The target is a bacterial PIN domain-containing protein. Its binding site is largely helical, with a hydrophobic patch bordered by polar and acidic side chains.

Target sequence: MIGLDTNVLVRFLTQDDPLQSAQANAFIERQLSPAEPGIIGHIVLCEVGWVLSRAYGYSREQVADALGALLTCRDFQVESPDLGILALQDYRHGTADFSDYLLGRAHQRLGARYTVTFDRKAAEVSQFALLA

Starting binder, a nanobody: EVQLVESGGGVVQPGGSLRLSCAASGFSFFLRQLYWYRQAAGIERELIARIGIISKTYYVDSVKGRFTISRDNSENTMYLQMNSLRAEDTGLYYCAADRKYTFDDSDIGYWGQGTLVTVSS

Co-folded model of the target and the binder:
Amino acid sequence: MIGLDTNVLVRFLTQDDPLQSAQANAFIERQLSPAEPGIIGHIVLCEVGWVLSRAYGYSREQVADALGALLTCRDFQVESPDLGILALQDYRHGTADFSDYLLGRAHQRLGARYTVTFDRKAAEVSQFALLA
Amino acid sequence: EVQLVESGGGVVQPGGSLRLSCAASGFSFFLRQLYWYRQAAGIERELIARIGIISKTYYVDSVKGRFTISRDNSENTMYLQMNSLRAEDTGLYYCAADRKYTFDDSDIGYWGQGTLVTVSS
């Protein structure tokens, strides 16, 4: 199996570079399948979310749709995809970054009762508690 | 089996509106570029709009500002909202999708059967 870096996925999702986007398209089409999917770690998933939102200016709905497609497409294998799906649900209904919600869900999986944070937006969900 | 099914065509007066739908079965619209084409009598089928995964939409000049392409991935459906319709908009409207991750309108993998739009006074 082969891992996918953030920049490859960004070129694929945005189609913004005539050469690199075409290379990403060809690789994903020809080399990846449900039998041999491309690996996407949580770090890469969060970076994709951040890059699409902050660097490209896509709306939360557009970012959520892109991350949802990566999580559900059988050509990709996302690390602990159940955590990604839960974090995506939190993201669609909240105001914090996707990475905050994935962090909260990942800590709960590790046994945390909650995660302390200074981020008021993240603390709107019960996975977090605001540190006063 | 892969199918694309258009609906929403009909007869409308000039200046009127129609909303076309395209529903997919047997495959997912996720991660595919999607297209609307139209074919007037005696003319080759022409691209009128396309929508990428998260890319900007594209419209030919003759429909820009009047037509809006959109997609609902959760319902596996694409739409074309057509406003301010004119007689020259009369034709058979096809939805289309990429074969896979090609993002190239010269390599359309799937076509619908078309829905007829007639704009007449």
């Amino acid at each position: 199996m082969i891992g996918l870096d953030t920049n490859v996925l960004v070129r694929f999702l945005t189609q913004d570079d005539p050469l690199q986007s075409a290379q990403a398209n060809a690789f994903i089409e020809r080399q990846l399948s449900p039998a041999e999917p491309g690996i996407i770690g949580h770090i890469v998933l969060c970076e994709v979310g951040w890059v699409l939102s902050r660097a490209y200016g896509y709306s939360r709905e557009q970012v959520a749709d892109a991350l949802g497609a990566l999580l559900t497409c059988r050509d990709f294998q996302v690390e602990s995809p159940d955590l990604g799906i839960l974090a995506l649900q939190d993201y669609r209904h909240g105001t914090a970054d996707f990475s905050d919600y994935l962090l909260g869900r990942a800590h709960q999986r590790l046994g945390a009762r909650y995660t302390v944070t200074f981020d008021r937006k993240a603390a709107e969900v019960s996975q977090f508690a605001l540190l006063a | 089996e892969v199918q694309l099914v258009e609906s929403g065509g009909g007869v409308v007066q000039p200046g009127g509106s129609l909303r076309l739908s395209c529903a997919a079965s047997g495959f997912s619209f996720f991660l595919r570029q999607l297209y609307w084409y139209r074919q007037a009598a005696g003319i080759e089928r022409e691209l009128i709009a396309r929508i990428g995964i998260i890319s900007k939409t594209y419209y030919v000049d003759s429909v820009k500002g009047r037509f809006t392409i959109s997609r609902d991935n959760s319902e596996n459906t694409m739409y074309l909202q057509m406003n301010s319709l004119r007689a020259e908009d009369t034709g058979l409207y096809y939805c289309a999708a990429d074969r896979k991750y090609t993002f190239d309108d010269s390599d359309i993998g799937y076509w619908g059967q078309g829905t007829l739009v007639t704009v007449s006074s």

Numbering is sequential along each chain. At the start, binder Leu31 in CDR1 rests against target Phe12, Ala69 and Cys73, while binder Ile53 and Ile54 in CDR2 meet target Leu13. CDR3 places Lys100 and Tyr101 by target Glu29 and Asp75, and Phe103 by target Phe12, Gln15 and Asn25. All structures, and every gain, loss or lack of change, are computed estimates rather than measurements.

Q: What happens with the binder mutation L31F?

A: Predicted affinity stays about level, so Leu31 remains. The ring keeps leucine's partners and adds target Leu70 and Phe76, but the wider contact brings no evident benefit.

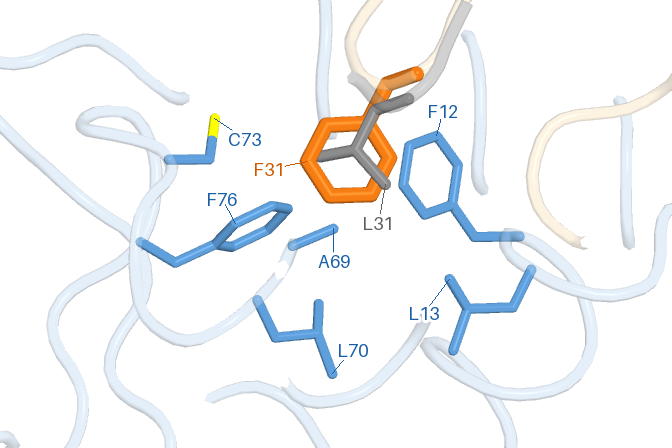
L31F is shown with target Phe12, Leu70 and Phe76, with the old side chain gray, the new one orange and target residues blue. These views use one predicted model apiece and draw its polar contacts as dashes; the text counts only contacts that most of the models share.

Q: What does S28D do in CDR1?

A: Predicted affinity rises, making this the best design so far. Ser28 has no lasting contact, and Asp28 sits near the similarly charged target Asp75, which does not explain the gain. The effect may be indirect: binder Phe30 now meets target Thr72, and binder Ile54 meets target Gln62.

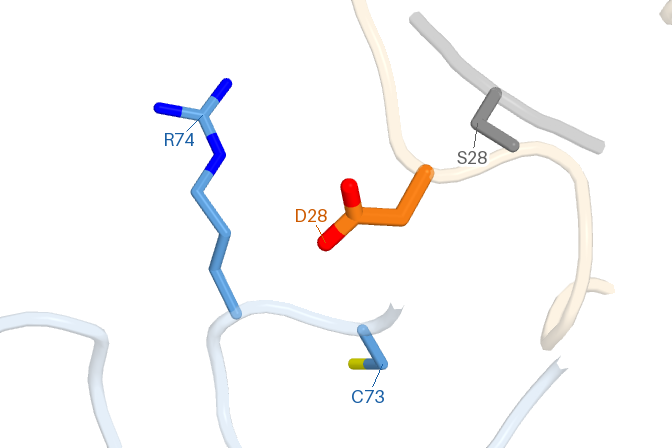
S28D is shown with target Cys73 and Arg74.

Q: With Asp28 in place, how do K56N and T102S fare?

A: Predicted binding is essentially unchanged, and neither is kept. Asn56 in CDR2 only grazes the target, where lysine had no steady partner, and CDR3 position 102 stays unengaged.

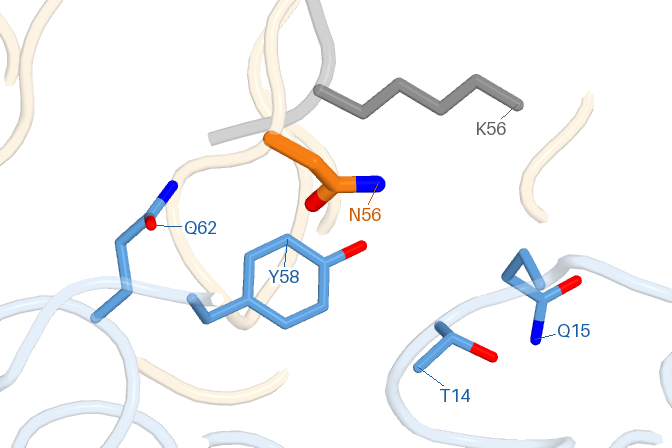
K56N is shown with target Thr14, Tyr58 and Gln62.

Q: What about L31M together with F103Q?

A: Predicted affinity rises sharply, and both mutations carry forward. Met31 fills leucine's place against target Phe12, Ala69, Cys73 and Phe76. Where Phe103 only packed, Gln103 hydrogen-bonds to target Asn25 and the Phe12 backbone, suggesting that an amide suits this polar edge. Binder Lys56 and Thr102 also gain hydrogen bonds, to target Thr14 and Asn25 respectively. Neither mutation can be credited alone.

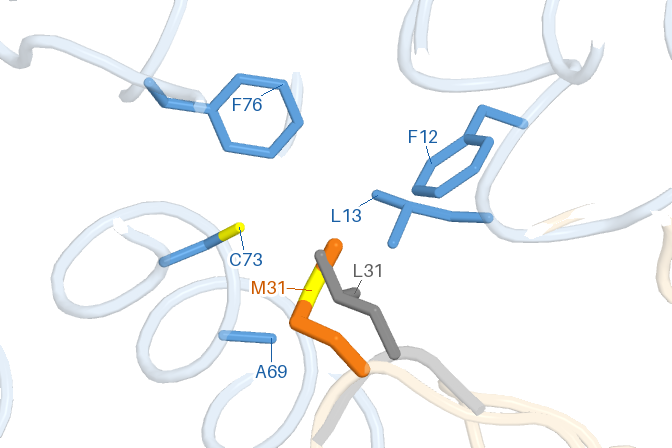
L31M is shown with target Phe12, Ala69, Cys73 and Phe76.

Q: Suppose we then make S55H and Q103N?

A: The pair is predicted to impair binding severely and is dropped. No reliable pose emerges, so the new contacts are unknown. Asparagine may be too short for glutamine's hydrogen bonds, or histidine too bulky where Ser55 in CDR2 skims target Gln62.

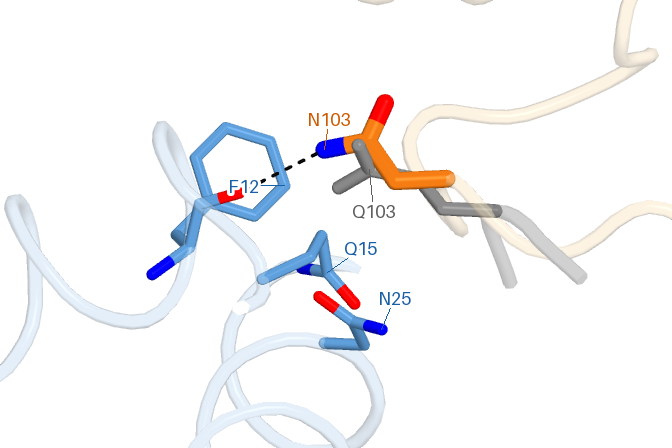
Q103N is shown with target Phe12, Gln15 and Asn25.

Q: How does CDR3 respond to K100R and T102N?

A: Predicted affinity falls steeply, so neither stays. Lys100 forms a salt bridge with target Asp75, whereas arginine pairs with target Glu29. Position 102 keeps its backbone hydrogen bond to target Asn25. These modest changes do not readily explain so large a loss.

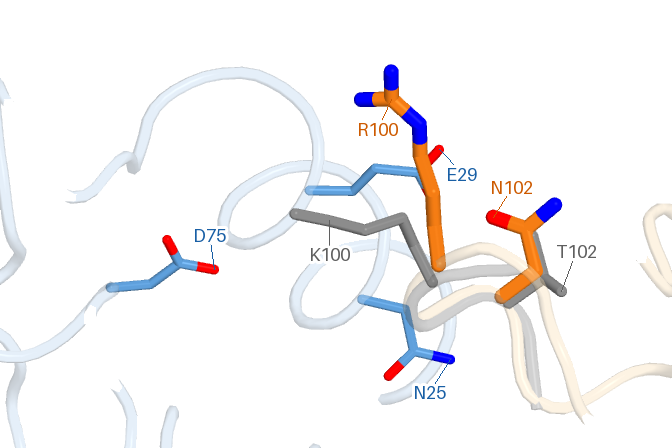
K100R and T102N are shown with target Asn25, Glu29 and Asp75.

Q: What if K56N is paired with F30P?

A: This variant is predicted to improve binding and becomes the best design so far. Pro30 retains phenylalanine's contact with target Ala69 but gives up Thr72 and Cys73. Asn56, like the lysine it replaces, hydrogen-bonds to the target Thr14 backbone. Proline may stiffen CDR1 usefully, though the contacts do not settle the cause.

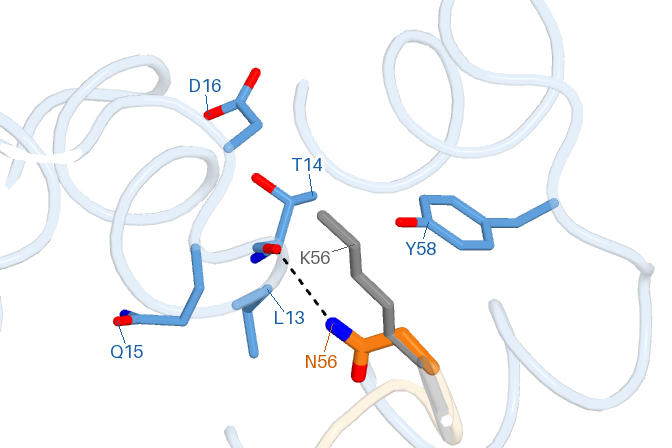
K56N is shown with target Leu13, Thr14 and Gln15.

Q: Building on that design, what do I54T and K100H do?

A: Predicted affinity falls a long way, and both are discarded. The smaller, more polar Thr54 loses target Leu52 and Ala66, perhaps leaving hydrophobic surface poorly covered. His100 adds a hydrogen bond to target Glu29, but the pose shifts and binder Asn56 loses its bond to target Thr14.

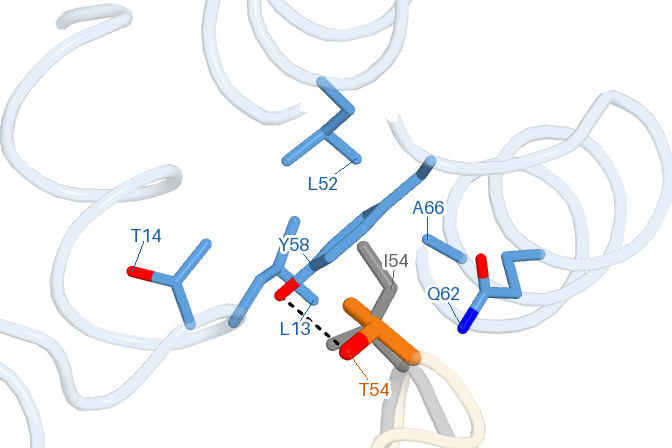
I54T is shown with target Leu13, Leu52, Tyr58 and Ala66.

Q: And N56V on its own?

A: It is predicted to impair binding, so Asn56 stays. Valine leans on target Tyr58, but its side chain cannot hydrogen-bond to the target Thr14 backbone, which probably accounts for the loss.

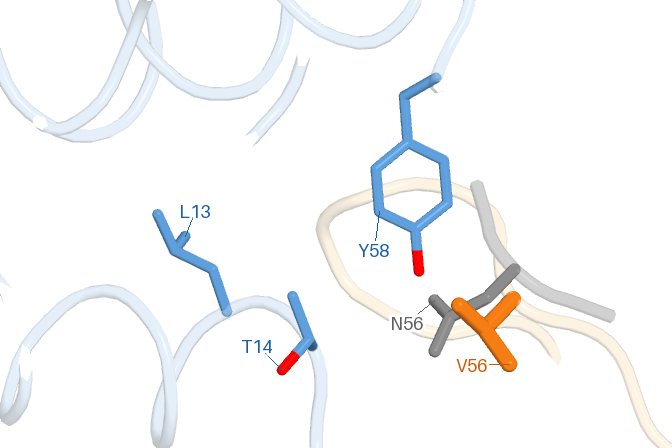
N56V is shown with target Thr14 and Tyr58.

Q: What follows from N56D with Y101L?

A: Predicted affinity falls sharply, and the variant is set aside. Tyr101 lies against target Phe12, Ile28 and Glu29 and hydrogen-bonds to Asp75, while leucine retains only Phe12. Asp56 loses the bond to target Thr14, plausibly because it lacks asparagine's side-chain donor. Either change could contribute.

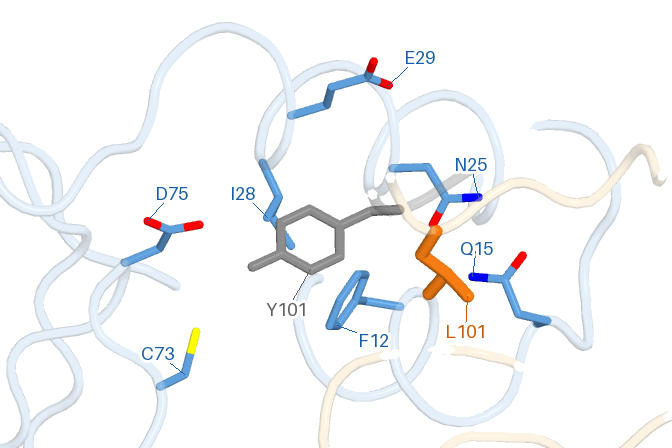
Y101L is shown with target Phe12, Ile28, Glu29 and Asp75.

Q: How do T102S and Q103F compare with the best design so far?

A: They are predicted to impair binding and are not kept. Phe103 packs against target Phe12, Gln15 and Asn25 without glutamine's hydrogen bonds, and Ser102 loses threonine's backbone bond to target Asn25. Packing alone seems a poor substitute along this edge.

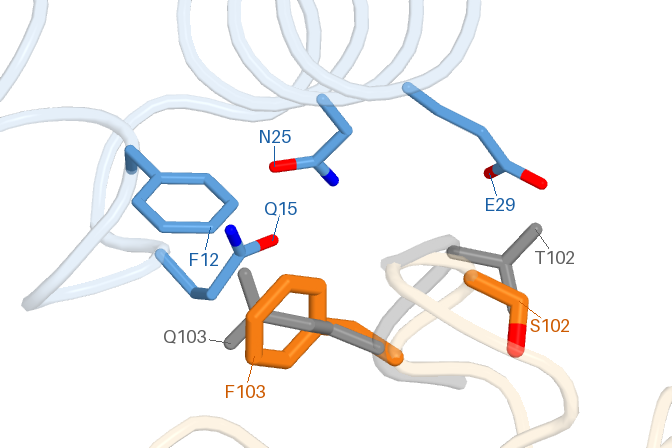
Q103F and T102S are shown with target Phe12, Gln15 and Asn25.

Q: What happens when CDR1 takes D28S and M31F?

A: Predicted affinity falls greatly, so Asp28 and Met31 remain. Asp28 only brushes target Cys73 and Arg74, while Met31 sits on the hydrophobic patch. The variant cannot be placed reliably on the target, so contacts offer no explanation, although undoing S28D may contribute.

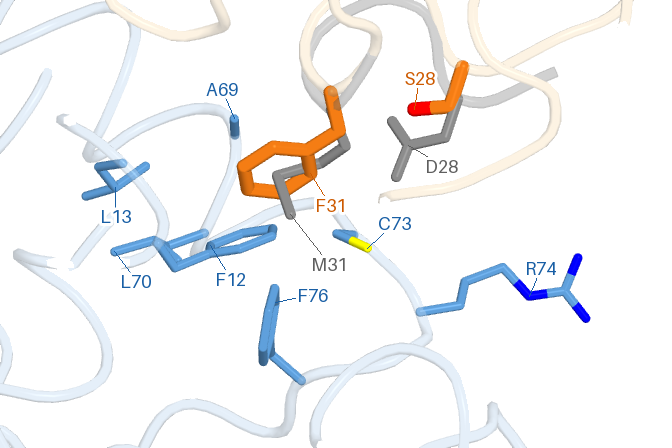
M31F and D28S are shown with target Phe12, Cys73, Arg74 and Phe76.

Q: What about M31L with Y58K, at the binder's own Tyr58 in CDR2?

A: Predicted affinity falls, and neither is adopted. Leu31 lacks methionine's contact with target Phe12, and binder Ile54 loses target Leu52. Binder position 58 has no steady partner before or after, which points toward position 31 without excluding an indirect effect of lysine.

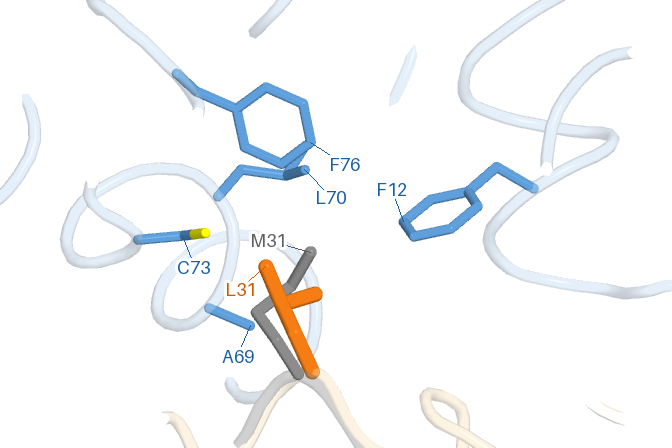
M31L is shown with target Phe12, Ala69, Cys73 and Phe76.

Q: Where do N56I and Y101F lead?

A: Together they are predicted to impair binding strongly, and both are dropped. Phe101 still meets target Phe12 and Ile28 but has no hydroxyl to bond with Asp75. Ile56 trades the hydrogen bond to target Thr14 for contact with target Tyr58. The lost polar bonds may both matter, as may altered CDR2 packing.

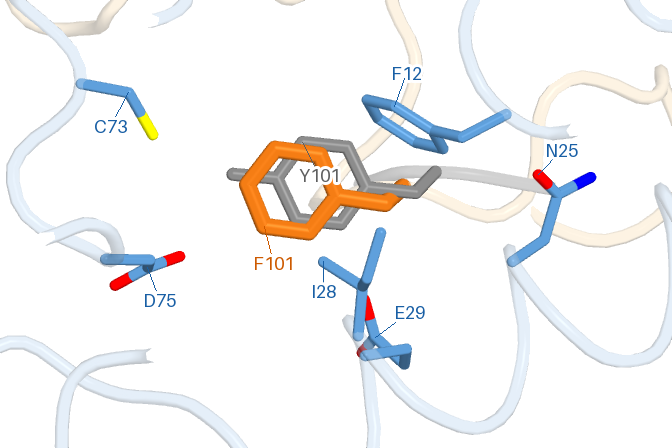
Y101F is shown with target Phe12, Ile28 and Asp75.

Q: What is the effect of Y101G with T102L?

A: Predicted affinity falls steeply, leaving the best design so far unchanged. Without a side chain, Gly101 scarcely reaches target Phe12 and Asn25. Leu102 keeps the backbone bond to target Asn25 and adds contact with Glu29, apparently too little to replace tyrosine's ring and hydroxyl.

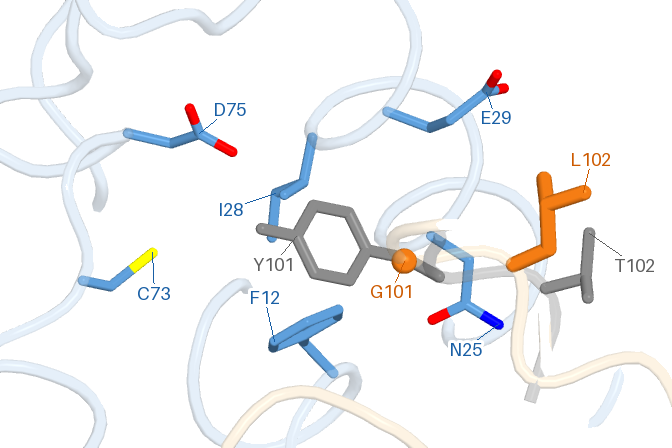
Y101G and T102L are shown with target Phe12, Asn25, Glu29 and Asp75.

The overall best design carries S28D, F30P, L31M, K56N and F103Q. Its predicted affinity is far above that of the start, and its interface is modelled with confidence.

Final sequence: EVQLVESGGGVVQPGGSLRLSCAASGFDFPMRQLYWYRQAAGIERELIARIGIISNTYYVDSVKGRFTISRDNSENTMYLQMNSLRAEDTGLYYCAADRKYTQDDSDIGYWGQGTLVTVSS

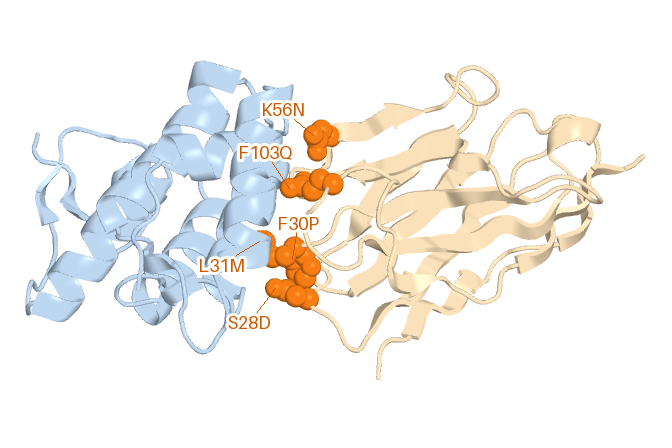
The final complex is shown with the target pale blue, the binder pale orange and side chains that differ from the start as orange spheres.

For this target, the predictions favor hydrophobic packing bordered by hydrogen bonds. The packing comes from flexible binder Met31 against target Phe12, Ala69, Cys73 and Phe76, binder Ile53 against target Phe12 and Leu13, and binder Ile54 against target Leu52, Tyr58 and Ala66. Binder Tyr101 supplies both a ring for target Phe12 and Ile28 and a hydroxyl for Asp75. Amides suit the edge, with binder Asn56 bonding to target Thr14 and binder Gln103 to target Phe12 and Asn25. The favored binder also has Asp28, Pro30, Lys100 and Thr102, whose side-chain roles are less clear.

The predictions disfavor a nonpolar side chain at binder position 56. They also argue against replacing Tyr101 or Met31, shortening Gln103 or making it aromatic, making Ile54 polar, and exchanging Lys100 for arginine or histidine, though these lessons rest on paired mutations and are less certain.